# Shaping an antibody against the KCTD3 BTB domain

A lone tryptophan sits in a helix of our target, the BTB domain of human KCTD3, offering a broad ring for a binder to lean on. That binder is an antibody Fv. Structures and outcomes here are all computed, with effects on binding inferred from how modelled complexes score rather than measured.

Target: EIVQLNVGGTRFSTSRQTLMWIPDSFFSSLLSGRISTLRDETGAIFIDRDPAAFAPILNFLRTKELDLRG

Starting design: VH: EVKLVESGGGLVQPGGSLRLACATSGFTFDDYQMSWVRQPPGKALEWLGFIRTKAKGETTEYSASVKGRFTISRDNSQSSLYLQMNTLRAEDSATYYCARGDEFSGRSPAYWGQGTLVTVSA VL: DIVMTQSPSSLAVSAGEKVTMNCKSSQSLSVKGRPISLLAWYQQKPGQSPKLLIYWDAIRQSGVPDRFTGSGSGTDFALTISSVQAEDLAVYYCKQELSAHTFGGGTKLEIK

Predicted structure:
Amino acid sequence: EIVQLNVGGTRFSTSRQTLMWIPDSFFSSLLSGRISTLRDETGAIFIDRDPAAFAPILNFLRTKELDLRG
Amino acid sequence: EVKLVESGGGLVQPGGSLRLACATSGFTFDDYQMSWVRQPPGKALEWLGFIRTKAKGETTEYSASVKGRFTISRDNSQSSLYLQMNTLRAEDSATYYCARGDEFSGRSPAYWGQGTLVTVSA
Amino acid sequence: DIVMTQSPSSLAVSAGEKVTMNCKSSQSLSVKGRPISLLAWYQQKPGQSPKLLIYWDAIRQSGVPDRFTGSGSGTDFALTISSVQAEDLAVYYCKQELSAHTFGGGTKLEIK
């Protein structure tokens, strides 16, 4: 269930469940397997985006996951 | 540079039909959810509907106010979005915007065209 | 249909002041089983097309100044501008994006 992401050359790891929370989002579409995805040499999903724009979104989702556990 | 340009607005009589187009460039059209939103002069924005990405089967959803009268379609080979409006009424008079979904949220319109004016008048 | 109610319908403040405008939905906007609300805020300056400010109640769109903050949950949401600037003159719309989509009626912000 751990997904490896490469956002503009910066690596992130997160759970598939966290990314699938929002229907019709970029993340749910990417992980549904219906979009052809690029992968880097390690097999991480490549996202051609600014990692500084992406990191806050991932942190937001991970914070919400932690709130559920706590 | 993401660009959206609406066209096809004009004057039409009640009961008539009109087809709006939205020509897009600067992004991979197939990958984005597309929306139509209208705004009567001096009034609030009103969402009309959207059409999902190719990967999601290009399914549509509509507001109750236009369901059954308006049809959203996309031509991915032409990077174009369309709104077919039938059985037009005076209350359909508005500026009509097309919009592309946000890159991450998907369903939040982030890039908007300039709008095209539709006037329904006898 | 989910009804969105915004308040106040208009307000006027001096530059530098903090403002809060509210948005209430007729039903919860939370994604089932998740603490995330599908609520967005849009800004429309006079004569311009709308601009996305905030989505998922809390995420600022790229390029949006950090003086804009979304908050709330469930059915009650707020947009706060911590120090209003002259260029913030606009109508602000909330929009639920959970089921179909519905805009609120808007809050007009004027700068004295």

Numbering runs sequentially along each chain. Antibody residues are marked HC (heavy chain) or LC (light chain), and unmarked residues are the target's.

At the start, the light chain covers the tryptophan, W21, and nonpolar I22, F60 and L61. HC F104 nestles against F26, F27, F54 and I57, while charged heavy-chain residues pair with D24 and R49. Each design is compared with the reference, the best so far, initially this one.

## LC I36->F and LC I59->T

What follows from a ring in CDR-L1 and a polar group in CDR-L2?

Result: The design is inferior by the score and is dropped. LC I36 lies against W21, I22, F60 and K64, and LC I59 against F60. The variant cannot be placed reliably, so crowding or lost nonpolar contact are only guesses.

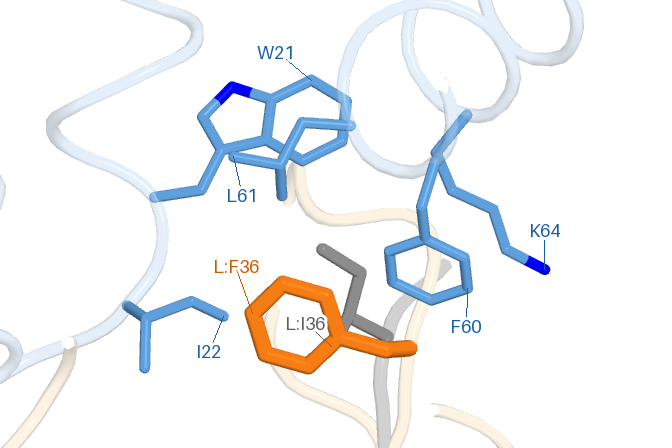
LC I36->F, overlaid on the earlier pose near W21, I22, F60, L61 and K64, with the old side chain gray, the new orange and target residues blue. Only one of the repeated predictions is pictured each time, with dashes for its possible hydrogen bonds; the discussion ignores those that don't recur across predictions.

## HC R107->A and LC A58->D

Suppose CDR-H3 loses a positive charge and CDR-L2 gains a negative one?

Result: The score holds about level, and the reference stays. The HC R107 salt bridge to D24 disappears, as does the backbone hydrogen bond from HC F104 to F26. LC D58 presses on F60, which alanine only grazed, and LC W56 reaches P23, so gains may offset losses.

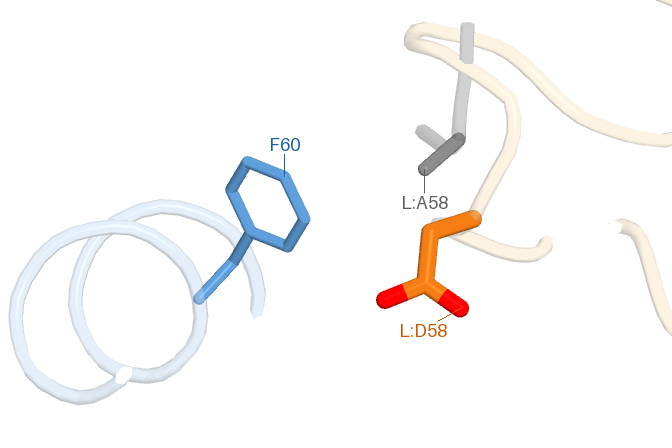
LC A58->D beside F60.

## HC S105->T and LC I59->K

How do a branched residue in CDR-H3 and a lysine in CDR-L2 fare?

Result: The modelled interface deteriorates, and neither is kept. HC S105 only brushes D24 and S25, whereas LC I59 rests on F60. A charge may suit that nonpolar contact poorly, but no dependable pose is available to show it.

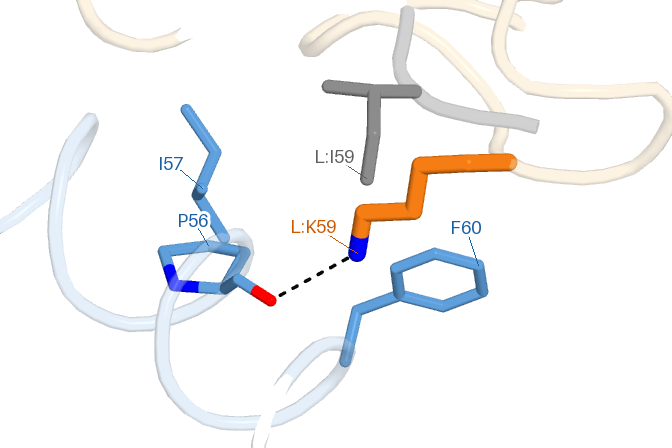
LC I59->K near P56, I57 and F60.

## HC Q33->P and LC P35->Y

What if CDR-H1 gains a proline while CDR-L1 loses one?

Result: This design is inferior by the score, so the reference stands. HC Q33 skims D24, and LC P35 sits against W21, K64 and L68. Proline restricts the backbone, so either mutation could reshape a loop, though the new pose is too uncertain to tell.

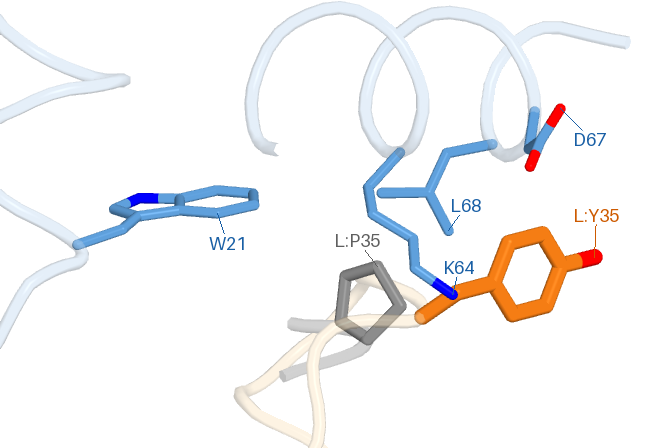
LC P35->Y with W21, K64, D67 and L68.

## HC G106->L and LC A58->D

Now pair the CDR-L2 aspartate with a leucine in CDR-H3: what happens?

Result: The modelled interface improves, giving a new reference. Where glycine hardly met D24, HC L106 lies against D24 and S25 and forms a backbone hydrogen bond with D24. LC D58 makes a salt bridge with K64, while HC F104 loses F27. Leucine plausibly fills vacant space, but either mutation could contribute.

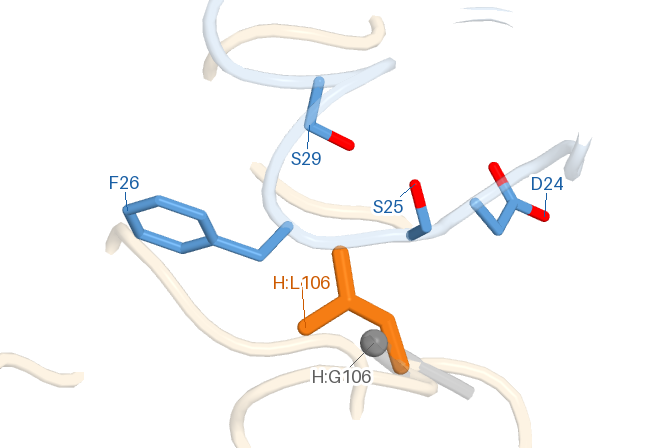
HC G106->L beside D24, S25, F26 and S29.

## HC T53->N and HC K56->M

What do an amide and an uncharged side chain do in CDR-H2?

Result: The design is superior by the score and becomes the reference. HC N53 hydrogen-bonds to S29, where threonine had no lasting contact. HC M56 settles on S29, replacing a lysine that by now only brushed this region. HC A55 adds a backbone hydrogen bond to S32, although the LC D58 salt bridge goes. Neutral partners seem to suit these serines.

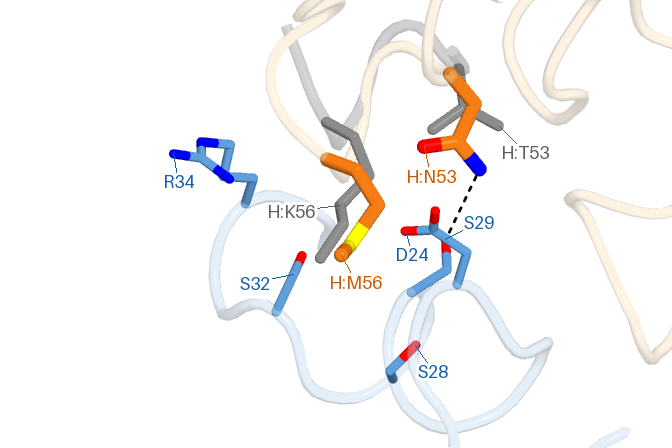
HC T53->N and HC K56->M near D24, S28, S29, S32 and R34.

## HC F104->L and LC I36->A

Can CDR-H3 and CDR-L1 each manage with a smaller nonpolar residue?

Result: The modelled interface deteriorates sharply, and the pair is discarded. HC L104 keeps the backbone bond to F26 and contact with I57, but no longer packs against F26 or F54. LC A36 gives up I22 and F60. Both nonpolar patches lose cover, so the blame cannot be divided.

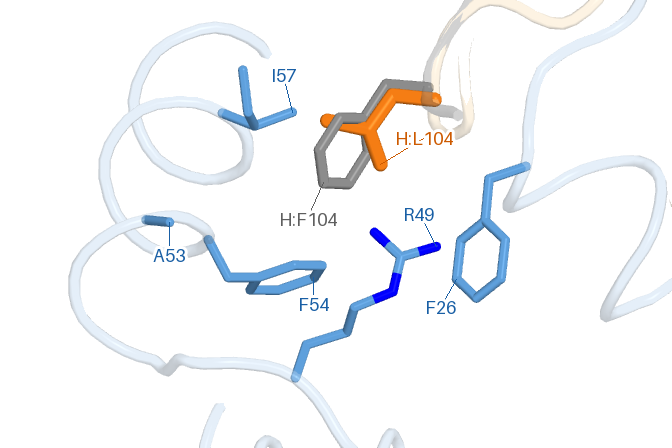
HC F104->L among F26, R49, A53, F54 and I57.

## HC L106->A and LC G33->W

What comes of shrinking a CDR-H3 residue and enlarging one in CDR-L1?

Result: By the score this is far inferior, and the reference remains. HC A106 holds on to D24 but loses S25, and the HC A55 bond to S32 breaks. LC W33 only grazes W21 and L68, much as glycine grazed L68. Lost packing may matter, as may the loss of glycine's flexibility.

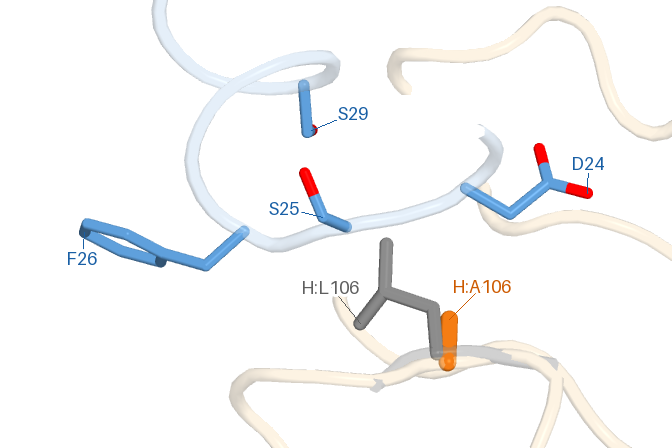
HC L106->A beside D24, S25, F26 and S29.

## LC I36->A and LC D58->A

And alanines in both CDR-L1 and CDR-L2?

Result: The modelled interface improves, and both enter the reference. LC A36 loses I22 but retains W21, F60 and K64, and LC V31 now reaches W21. LC A58 makes no stable contact, but the aspartate was only skimming F60. Less bulk may let the loops settle. In hindsight, HC F104->L becomes the likelier cause of the earlier sharp decline.

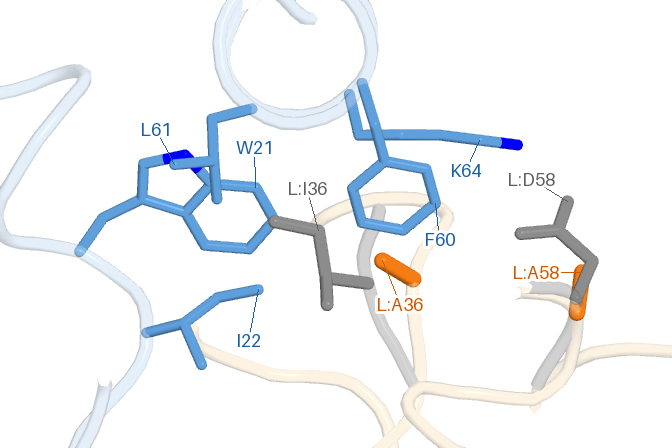
LC I36->A and LC D58->A with W21, I22, F60, L61 and K64.

## HC N53->H and LC I59->L

How does a CDR-H2 histidine do alongside a CDR-L2 leucine?

Result: The design is markedly inferior by the score and is set aside. HC H53 still bonds to S29, and LC L59 adds I57 to its F60 contact. HC A55 loses its bond to S32 and HC R107 leaves P23, but contacts form elsewhere. The bulkier histidine may displace its loop, though the contacts hardly explain so large a drop.

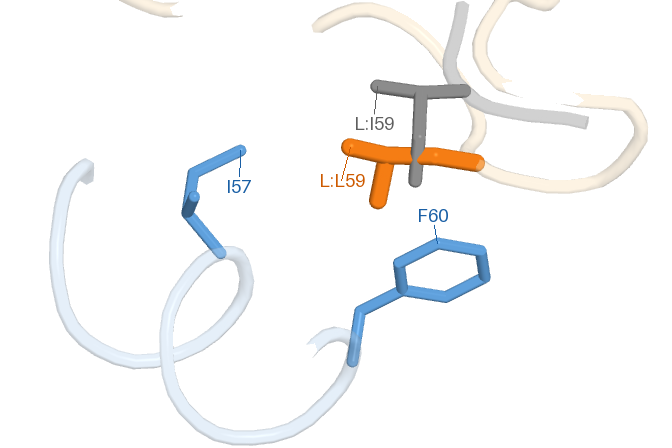
LC I59->L against I57 and F60.

## HC Q33->F and HC F104->H

What about a new ring in CDR-H1 and a different ring in CDR-H3?

Result: The modelled interface is about as good as before, so the reference is retained. HC F33 leans on D24 more than glutamine did, while HC R52 loses packing there. HC H104 stops packing on F26 but keeps the backbone bond, F54 and I57. A flat ring may preserve what leucine could not, unless HC F33 is compensating.

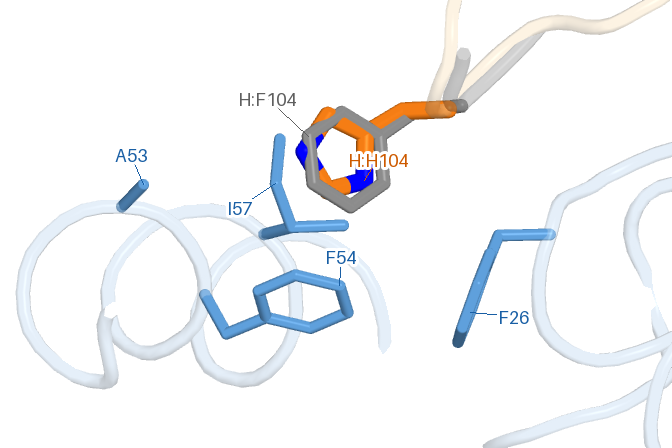
HC F104->H among F26, A53, F54 and I57.

## LC R34->K and LC A58->D

Does it matter if CDR-L1 swaps bases and the CDR-L2 aspartate returns?

Result: The score scarcely moves, and neither mutation is adopted. LC K34 keeps arginine's W21 contact and E65 salt bridge, adding L68 and a bond to the E65 backbone. LC D58 again pairs with K64. These additions bring no net gain, perhaps because charged groups must shed water to pair.

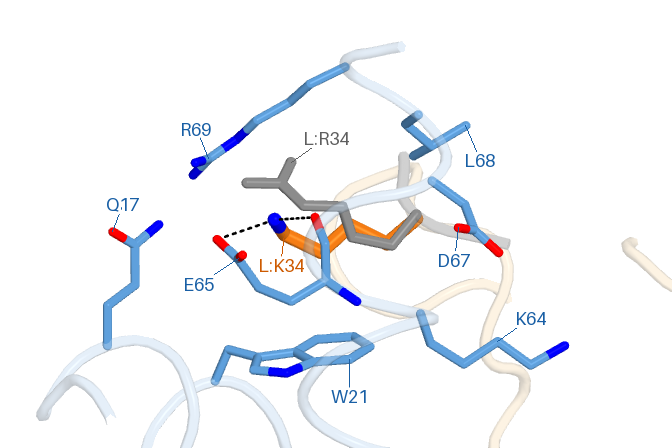
LC R34->K near W21, K64, E65 and L68.

## LC P35->K and LC I59->L

What happens when that CDR-L2 leucine accompanies a lysine in CDR-L1?

Result: The design ties with the reference, which stays. Like proline, LC K35 touches K64 and bonds to it through the backbone, and it also reaches L66. LC L59 covers F60 as isoleucine does. Leucine seems tolerable, which shifts suspicion for the earlier drop toward HC H53.

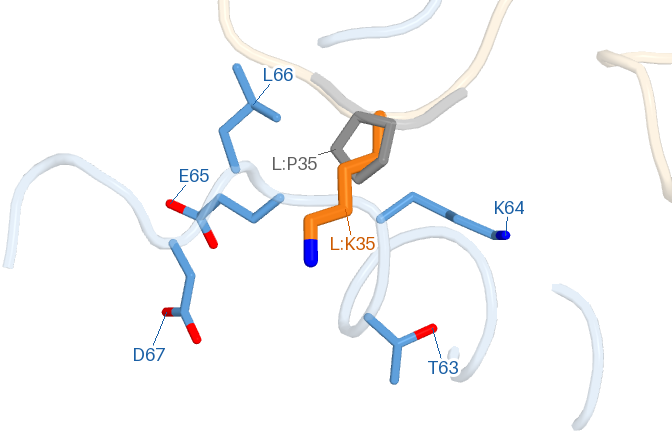
LC P35->K beside K64, E65 and L66.

## LC V31->P and LC I59->L

And the same leucine with a proline in CDR-L1?

Result: The modelled interface deteriorates, so neither is carried forward. LC P31 lacks valine's contact with W21, and LC A36 slips off F60, despite a new salt bridge from LC D57 to K64. Since LC L59 still covers F60, proline is the likelier cause.

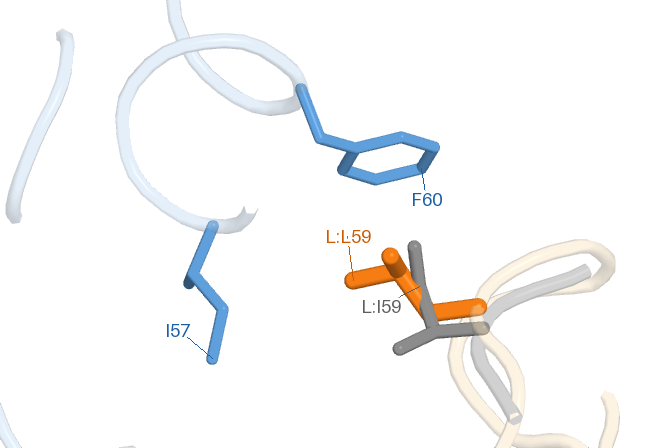
LC I59->L near I57 and F60.

## HC F104->L and HC S105->N

How do a leucine and an asparagine fare side by side in CDR-H3?

Result: The design is far inferior by the score and is not kept. HC L104 retains F26 and I57 but loses F54, and LC A36 loses F60. HC N105, like serine, only skims D24. Both designs with HC L104 lose F54 and fall steeply, suggesting that this contact needs a ring.

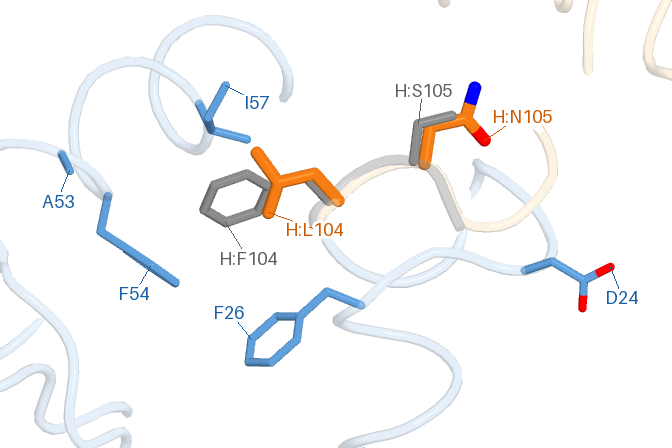
HC F104->L and HC S105->N with D24, F26, A53, F54 and I57.

## What this target wants

The best design carries HC T53->N, HC K56->M, HC G106->L and LC I36->A. It is far superior to the start by the score, with a confidently predicted interface.

Final design: VH: EVKLVESGGGLVQPGGSLRLACATSGFTFDDYQMSWVRQPPGKALEWLGFIRNKAMGETTEYSASVKGRFTISRDNSQSSLYLQMNTLRAEDSATYYCARGDEFSLRSPAYWGQGTLVTVSA VL: DIVMTQSPSSLAVSAGEKVTMNCKSSQSLSVKGRPASLLAWYQQKPGQSPKLLIYWDAIRQSGVPDRFTGSGSGTDFALTISSVQAEDLAVYYCKQELSAHTFGGGTKLEIK

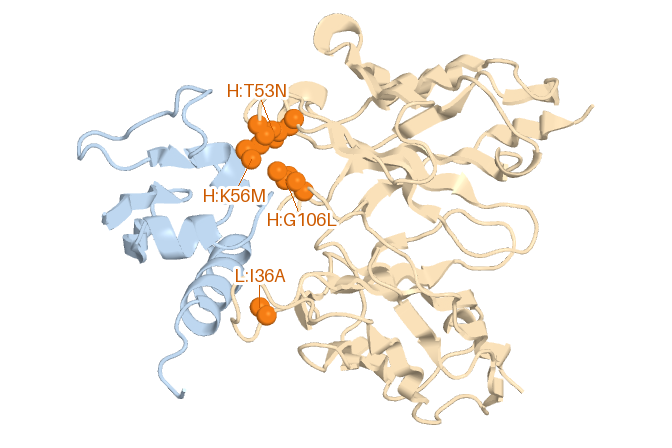
The whole final complex, with the target pale blue, the binder pale orange and side chains that differ from the start as orange spheres.

The predictions favor a ring at HC 104 that reaches F54 and I57, and leucine at HC 106 against D24 and S25. Around S29 they favor neutral partners, with a compact hydrogen-bonding residue at HC 53 and methionine at HC 56. HC R52 and HC R107 pair with D24 and HC E103 with R49, although HC R107 may be dispensable.

On the light chain, they favor nonpolar cover: LC V31 and a small LC A36 on W21, LC W56 across I22, I57, F60 and L61, and isoleucine or leucine at LC 59 on F60. Either arginine or lysine at LC 34 can meet E65.

They argue against leucine at HC 104, histidine at HC 53, proline at LC 31 and polar residues at LC 59, and extra salt bridges to K64 bring no consistent gain. Because the mutations come in pairs, each single-position preference remains an inference.